# Antibody design against an Ancylostoma SCP domain-containing protein

The starting antibody Fv covered a surface of loops and helices on an SCP domain-containing protein from Ancylostoma hookworms, where nonpolar side chains lay among charged ones.

Target: MFSAGLLFLVRKPISPLKQFYHRRYHLILCLCKVFLQLFNIFEMGSTFRENCDPSVGTFPNPNSVLNPLAKLIEETSGKPLYSCALEPRAYLKFVQLTPEQWNKVYGNVKYKKELVYTTEKDENDLENPRMLVEEAVAKWSDELQQIQGGKFGCIVDRKKNSHKLIYKLGCLFI

Starting design: VH: QVQLVQSGAEVKKPGASVKVSCKASGYTFTSYAMHWVRQAPGQGLEWMGYINTYDGNTKYNEKFKGKATMTSDTSASTAYMELSSLRSDDTAVYYCARRSPKSLSFGYWGQGTTVTVSS VL: DIVMTQSPSTLSASVGDRVTITCKASQSIEGYLAWYQQKPGKAPKLLISDPLPHESGVPSRFSGSGSGTEFTLTISSLQPDDFATYFCQQNEGSPRTFGQGTKLEIK

Modelled complex:
Amino acid sequence: MFSAGLLFLVRKPISPLKQFYHRRYHLILCLCKVFLQLFNIFEMGSTFRENCDPSVGTFPNPNSVLNPLAKLIEETSGKPLYSCALEPRAYLKFVQLTPEQWNKVYGNVKYKKELVYTTEKDENDLENPRMLVEEAVAKWSDELQQIQGGKFGCIVDRKKNSHKLIYKLGCLFI
Amino acid sequence: QVQLVQSGAEVKKPGASVKVSCKASGYTFTSYAMHWVRQAPGQGLEWMGYINTYDGNTKYNEKFKGKATMTSDTSASTAYMELSSLRSDDTAVYYCARRSPKSLSFGYWGQGTTVTVSS
Amino acid sequence: DIVMTQSPSTLSASVGDRVTITCKASQSIEGYLAWYQQKPGKAPKLLISDPLPHESGVPSRFSGSGSGTEFTLTISSLQPDDFATYFCQQNEGSPRTFGQGTKLEIK
Repeated sequence: MFSAGLLFLVRKPISPLKQFYHRRYHLILCLCKVFLQLFNIFEMGSTFRENCDPSVGTFPNPNSVLNPLAKLIEETSGKPLYSCALEPRAYLKFVQLTPEQWNKVYGNVKYKKELVYTTEKDENDLENPRMLVEEAVAKWSDELQQIQGGKFGCIVDRKKNSHKLIYKLGCLFI
Repeated sequence: QVQLVQSGAEVKKPGASVKVSCKASGYTFTSYAMHWVRQAPGQGLEWMGYINTYDGNTKYNEKFKGKATMTSDTSASTAYMELSSLRSDDTAVYYCARRSPKSLSFGYWGQGTTVTVSS
Repeated sequence: DIVMTQSPSTLSASVGDRVTITCKASQSIEGYLAWYQQKPGKAPKLLISDPLPHESGVPSRFSGSGSGTEFTLTISSLQPDDFATYFCQQNEGSPRTFGQGTKLEIK
């Protein structure tokens, strides 16, 4: 009762409609694989902060702040591309130059946004780069939602004042 | 005050390897990546890559992946570049370089190390 | 890779002349360009880079201009010490790339 009817049914050719669905299903899977590979190539080909020369202000390991900052900004805004070359310019803007000195050199350059976050921590607290990034992005949340495309670069600076550490994070968007 | 002092000239046979050193002084070694740039005889400059002296991570120009290996010794404030499986077209001057404080451009250079590969 | 093309390859000039050297990028680099001077047997010396137009100790006769894909280095009045090879370099993309060089020779 087992063998003849079951073997005969297994040998039946696939109906034209089933063949049509098999072909469409394989095509869809192939297209999804190609899309995922293109997405991975796009993700690997995008400019992100990890490709930058380590930028230095007075913060000891700027990569510990700027890499996750850049990534979080890319994830929470309209996908601006990171520009390593904007880092020295941001440092001049937010840390070294007065507004008057800046305008003398860069007064003709227009930026979409200029975002700054300053905070104080006790010098004896464990330094927490993730917390600094999350605080800055939280402060900038509404502004970041307005960013679409373009390029950006950021800095992090740390100063000691008495028993306090003063942190400044700043980003320029073009 | 920033100084980058490289190891002396090397003459090697094809198939050998060479390790060039770059001793840094006058700044906090872990605060700046060390870059390597090569210049073949009578030719222009080629960026080879860098080592992040703080965490040891490297970035190579794709052209030099598998040829060059960059390392550092933070206790000695010294960066190294090793070239493997040397060929005659690896004959060049090799520079270490560090960026200027206010730009991505190379404001500080070692004196160069000539590597000659000949049979 | 961003290709940097300098012109001319060789430039002959006399002391006191004004000269320009051109560097063209294969794609826009937003003005993130450096200029280096190199003398025989010596390491390159940085002359000009974004964001600041002049390095400390570089004579005022050296100036850079341009944006996008075309950049110039100008030496307003050549001095004997200025006869050297000049390279441009872009800092916008990875890998960092140099122009092939311009040799400035005495006429």

All structures and binding outcomes here were computed, and none was measured. Numbering runs sequentially along each chain, not by an antibody scheme. Each mutant was compared with the parent sequence, the best design up to that point.

## 1. Heavy-chain 99 and light-chain 32

The edits were R to Y at heavy-chain position 99 in CDR-H3 and Y to S at light-chain position 32 in CDR-L1. The old residues touched target D53 and A85, respectively. Frankly, the prediction looked like a step backward. The mutant could not be placed reliably, so its contacts offered no explanation.

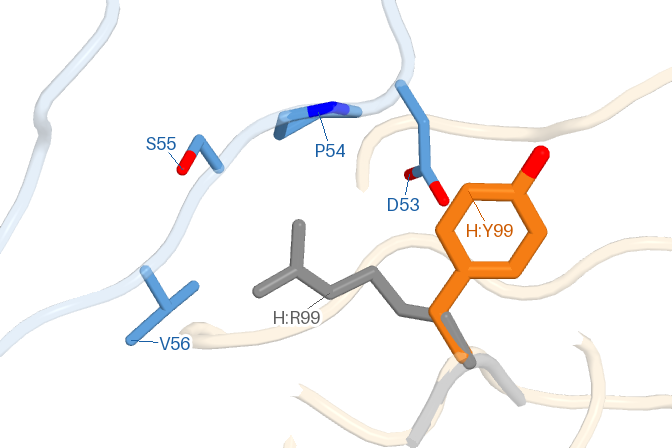
R to Y at heavy-chain position 99 is overlaid on the parent pose, with the old side chain gray, the new orange, and target D53 to V56 blue. In every panel, a dashed line is a polar contact in that particular model; the description keeps to bonds found in a majority of the models.

## 2. Heavy-chain 99 and 103

This mutant combined R to W at heavy-chain position 99, against target D53, with S to V at heavy-chain position 103, which grazed target P88. The predicted change in binding was a large decrease. No dependable pose emerged. Both mutants lacking the arginine fared worse, perhaps because its charge suited acidic target D53, though neither isolated it.

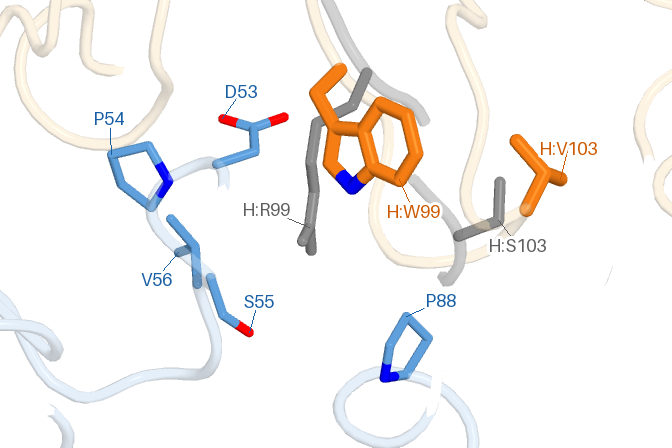
The edits at heavy-chain positions 99 and 103 are overlaid on the parent pose near target D53 and P88.

## 3. Heavy-chain 52 and 102

The heavy-chain edits were N to D at position 52, which touched target P54, and K to S at position 102, which touched target L92 and Q96. This mutant was predicted to bind worse. Its placement was uncertain, but added negative charge near target D53 may have hurt.

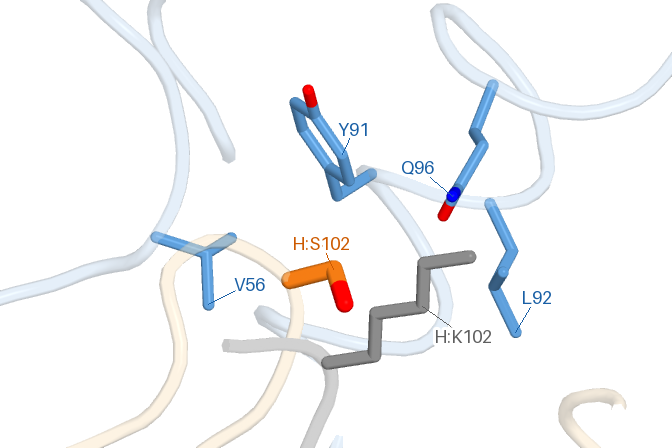
K to S at heavy-chain position 102 appears with target L92 and Q96.

## 4. Light-chain 32

The sole edit was Y to F at light-chain position 32, which rested on target A85. Set against the parent sequence, its predicted binding was far superior, and the edit was carried forward. The phenylalanine reached target A85, L86 and R89, suggesting that a ring without the hydroxyl settled better against this helix.

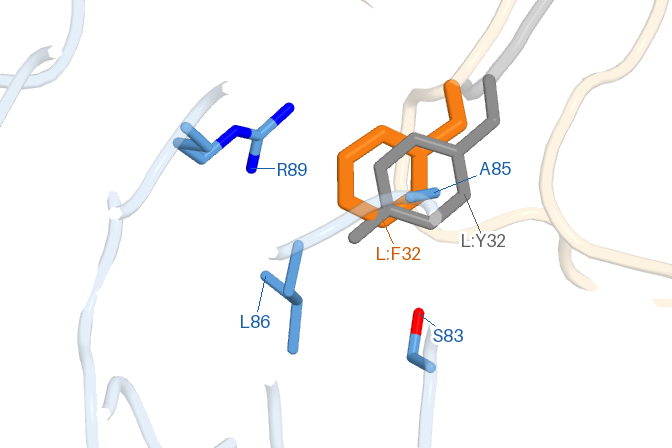
Y to F at light-chain position 32 appears with target A85, L86 and R89.

## 5. Light-chain 51 and 96

The light-chain edits were P to A at position 51, against target L92 and Y106, and R to L at position 96, salt-bridged to target D53. The prediction flagged looser binding than the parent sequence. Alanine kept only a backbone hydrogen bond to target Y106, and leucine found no lasting contact. Either the lost packing or the lost charge pair could have been responsible.

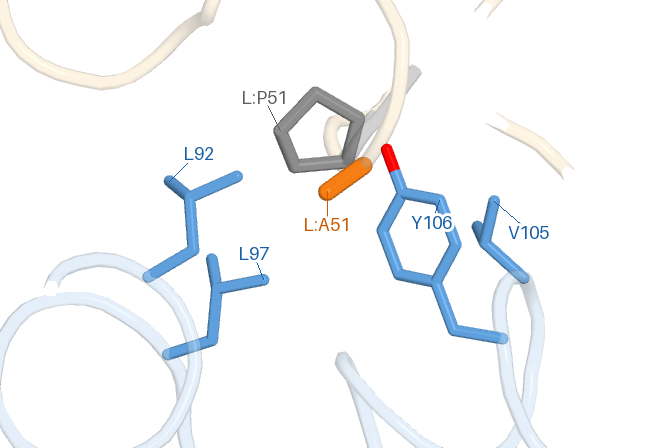
P to A at light-chain position 51 appears near target L92 and Y106, with the parent overlaid on the new pose.

## 6. Heavy-chain 104 and light-chain 91

L to F at heavy-chain position 104 accompanied N to Y at light-chain position 91. The leucine lay against target C84, A85 and P88, while the asparagine skimmed A85. In short, worse binding was expected. Phenylalanine added target D53 and tyrosine leaned on target A85, so contact grew without benefit, possibly through crowding.

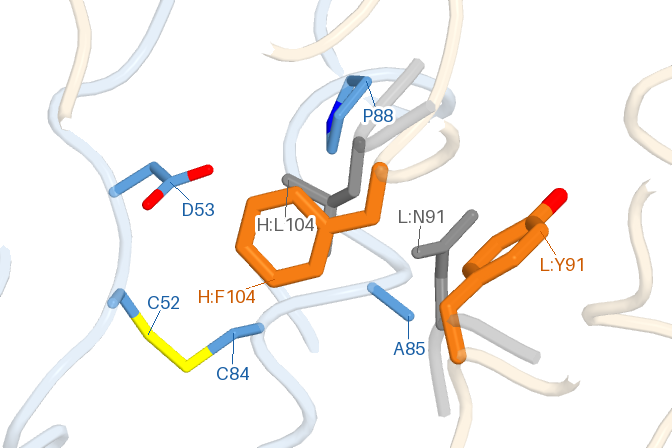
The edits at heavy-chain position 104 and light-chain position 91 appear with target D53, C84, A85 and P88.

## 7. Heavy-chain 104 and light-chain 51

The edits were L to W at heavy-chain position 104, on that same patch, and P to F at light-chain position 51, against target L92 and Y106. The prediction looked like a large step backward. Tryptophan spread onto target C52 and D53, while phenylalanine lost the proline's contacts and only brushed target V105. One or both rings may have been too bulky.

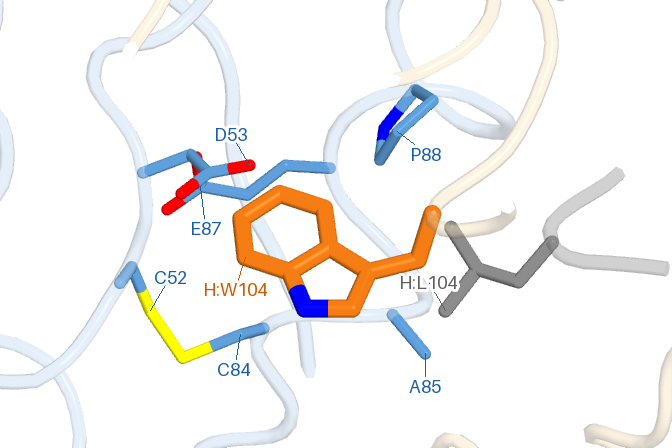
L to W at heavy-chain position 104 appears with target C52, D53, C84, A85 and P88.

## 8. Heavy-chain 102

K to S at heavy-chain position 102 returned alone, with the lysine now only grazing target P88 and L92. The computed change in binding was essentially none. Serine touched target L92. The lysine seemed dispensable, which cast suspicion on the aspartate in mutant 3, although the parent sequence had differed.

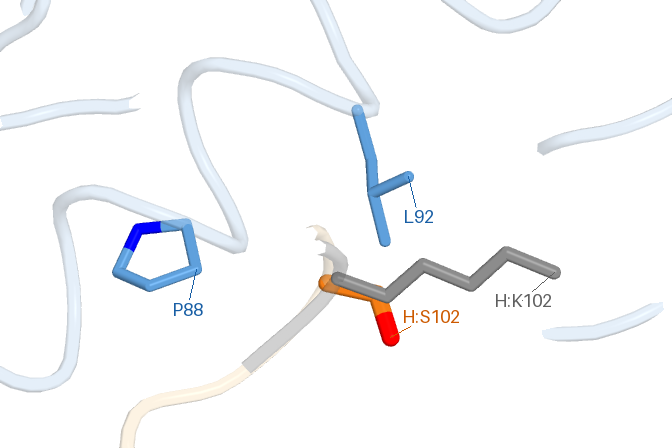
K to S at heavy-chain position 102 appears with target P88 and L92.

## 9. Light-chain 31 and 91

The light-chain edits were G to D at position 31, which had no stable contact, and N to Y at position 91, which skimmed target A85. This mutant was predicted to bind better and became the parent sequence. Aspartate formed a salt bridge with target R89, and tyrosine rested on target A85. The charge pair was a plausible reason, since the tyrosine also appeared in mutant 6, but neither edit was tested alone.

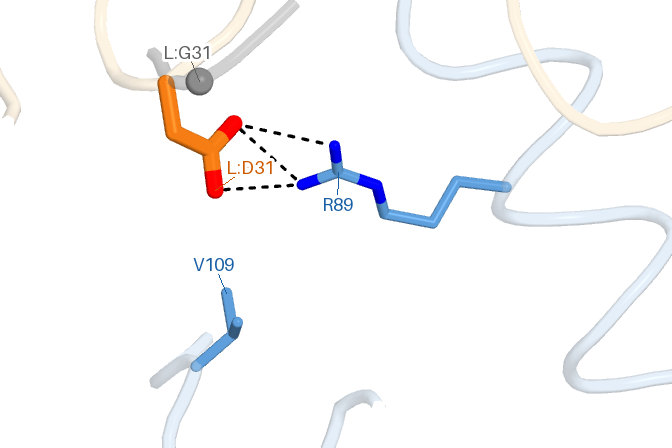
G to D at light-chain position 31 appears with target R89 and V109.

## 10. Heavy-chain 104 and light-chain 92

L to M at heavy-chain position 104 joined E to D at light-chain position 92. The leucine touched target D53, C84, A85 and P88, and the glutamate engaged target S83 and K151. Set against the parent sequence, modelled binding was indistinguishable. Flexible methionine covered the same patch, and aspartate kept the salt bridge to target K151 but lost the hydrogen bond to S83. The essentials apparently survived.

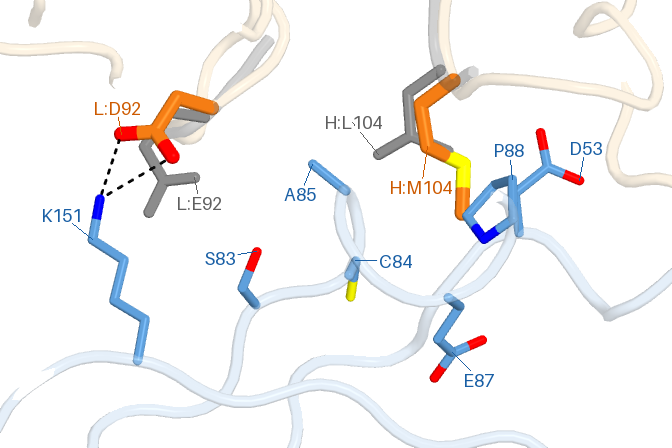
The edits at heavy-chain position 104 and light-chain position 92 appear with target S83, A85, P88 and K151.

## 11. Light-chain 28 and 32

The light-chain edits were S to R at position 28, which had no settled contact, and F to Y at position 32, against target A85, L86 and R89. The prediction flagged this pair as looser. Arginine found no partner, and tyrosine kept only target A85. Together with mutant 4, this suggested that the hydroxyl was unwelcome.

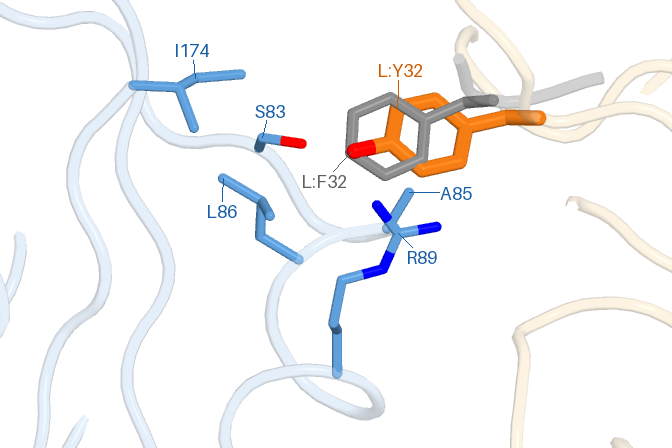
F to Y at light-chain position 32 appears with target A85, L86 and R89.

## 12. Heavy-chain 103 and light-chain 94

The edits were S to N at heavy-chain position 103, which grazed target P88, and S to T at light-chain position 94, which lacked a consistent contact. In short, better binding was expected, and both edits were kept. Neither residue gained a contact, leaving the result without a direct explanation. Elsewhere, heavy-chain A33 and N52 met target P54, perhaps reflecting a small shift in seating.

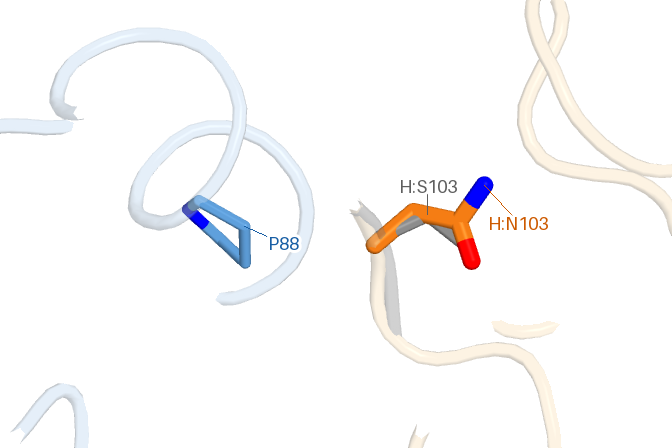
S to N at heavy-chain position 103 appears with target P88.

## 13. Heavy-chain 102 and light-chain 51

K to I at heavy-chain position 102 came with P to L at light-chain position 51. The lysine brushed target P88, R89 and L92, and the proline lay against target V105 and Y106. The prediction looked like a wash. Isoleucine met target L92 and the new leucine disengaged, while light-chain D50 and L52 picked up target Y106, possibly compensating.

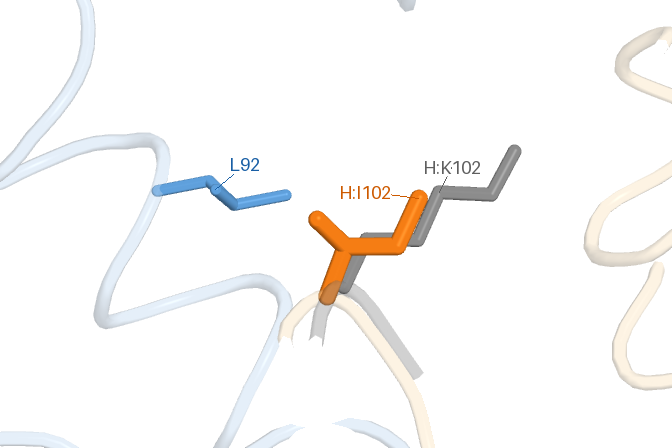
K to I at heavy-chain position 102 appears with target L92.

## 14. Heavy-chain 50 and light-chain 30

The edits were Y to M at heavy-chain position 50, hydrogen-bonded to the backbone of target N51, and E to D at light-chain position 30, which paired with target K151 and touched I174. The predicted change in binding was negligible. Methionine rested against target N51 and aspartate preserved the glutamate's contacts, suggesting tolerance at both sites.

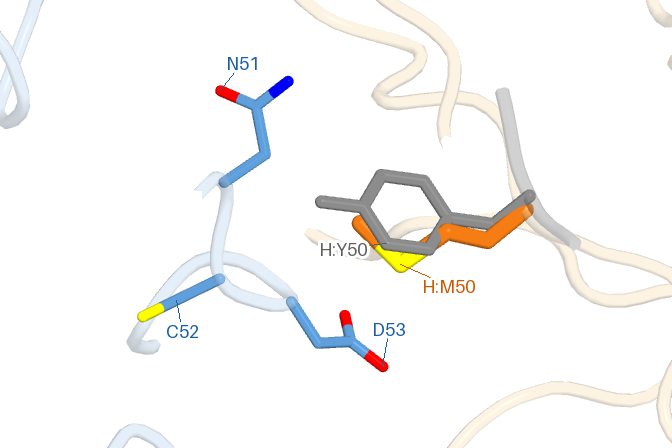
Y to M at heavy-chain position 50 appears with target N51, C52 and D53.

## The resulting design and what the target wants

Mutant 12 was the best overall, with a confidently modelled interface and far better predicted binding than the start. It carried S to N at heavy-chain position 103 and the light-chain edits G to D at position 31, Y to F at position 32, N to Y at position 91 and S to T at position 94.

Final design: VH: QVQLVQSGAEVKKPGASVKVSCKASGYTFTSYAMHWVRQAPGQGLEWMGYINTYDGNTKYNEKFKGKATMTSDTSASTAYMELSSLRSDDTAVYYCARRSPKNLSFGYWGQGTTVTVSS VL: DIVMTQSPSTLSASVGDRVTITCKASQSIEDFLAWYQQKPGKAPKLLISDPLPHESGVPSRFSGSGSGTEFTLTISSLQPDDFATYFCQQYEGTPRTFGQGTKLEIK

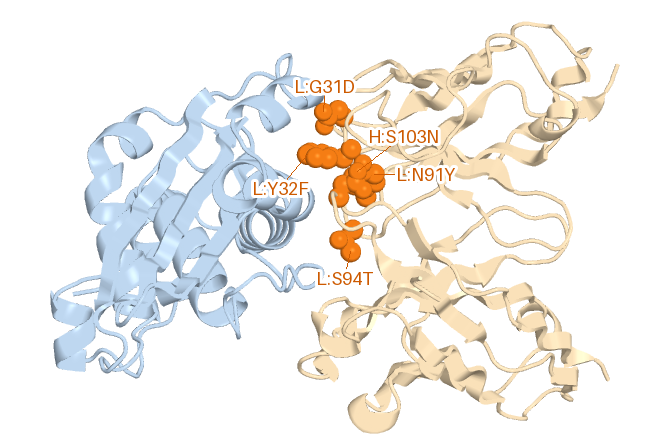
The final complex shows the target in pale blue, the binder in pale orange and the altered side chains as orange spheres.

The predictions most clearly favored phenylalanine over tyrosine at light-chain position 32, against target A85, L86 and R89. They also favored a medium-sized nonpolar residue, leucine or methionine, at heavy-chain position 104, and were consistent with keeping light-chain P51 against target Y106.

Around this packing, the favored design matched charges: light-chain D31 and D50 faced target R89, light-chain E30 and E92 faced target K151, and light-chain R96 joined heavy-chain R99 and a hydrogen bond from heavy-chain H35 at target D53. Heavy-chain positions 50 and 102 appeared tolerant. On the evidence of paired edits only, the predictions argued against replacing either arginine near target D53 or putting an aromatic ring at heavy-chain position 104.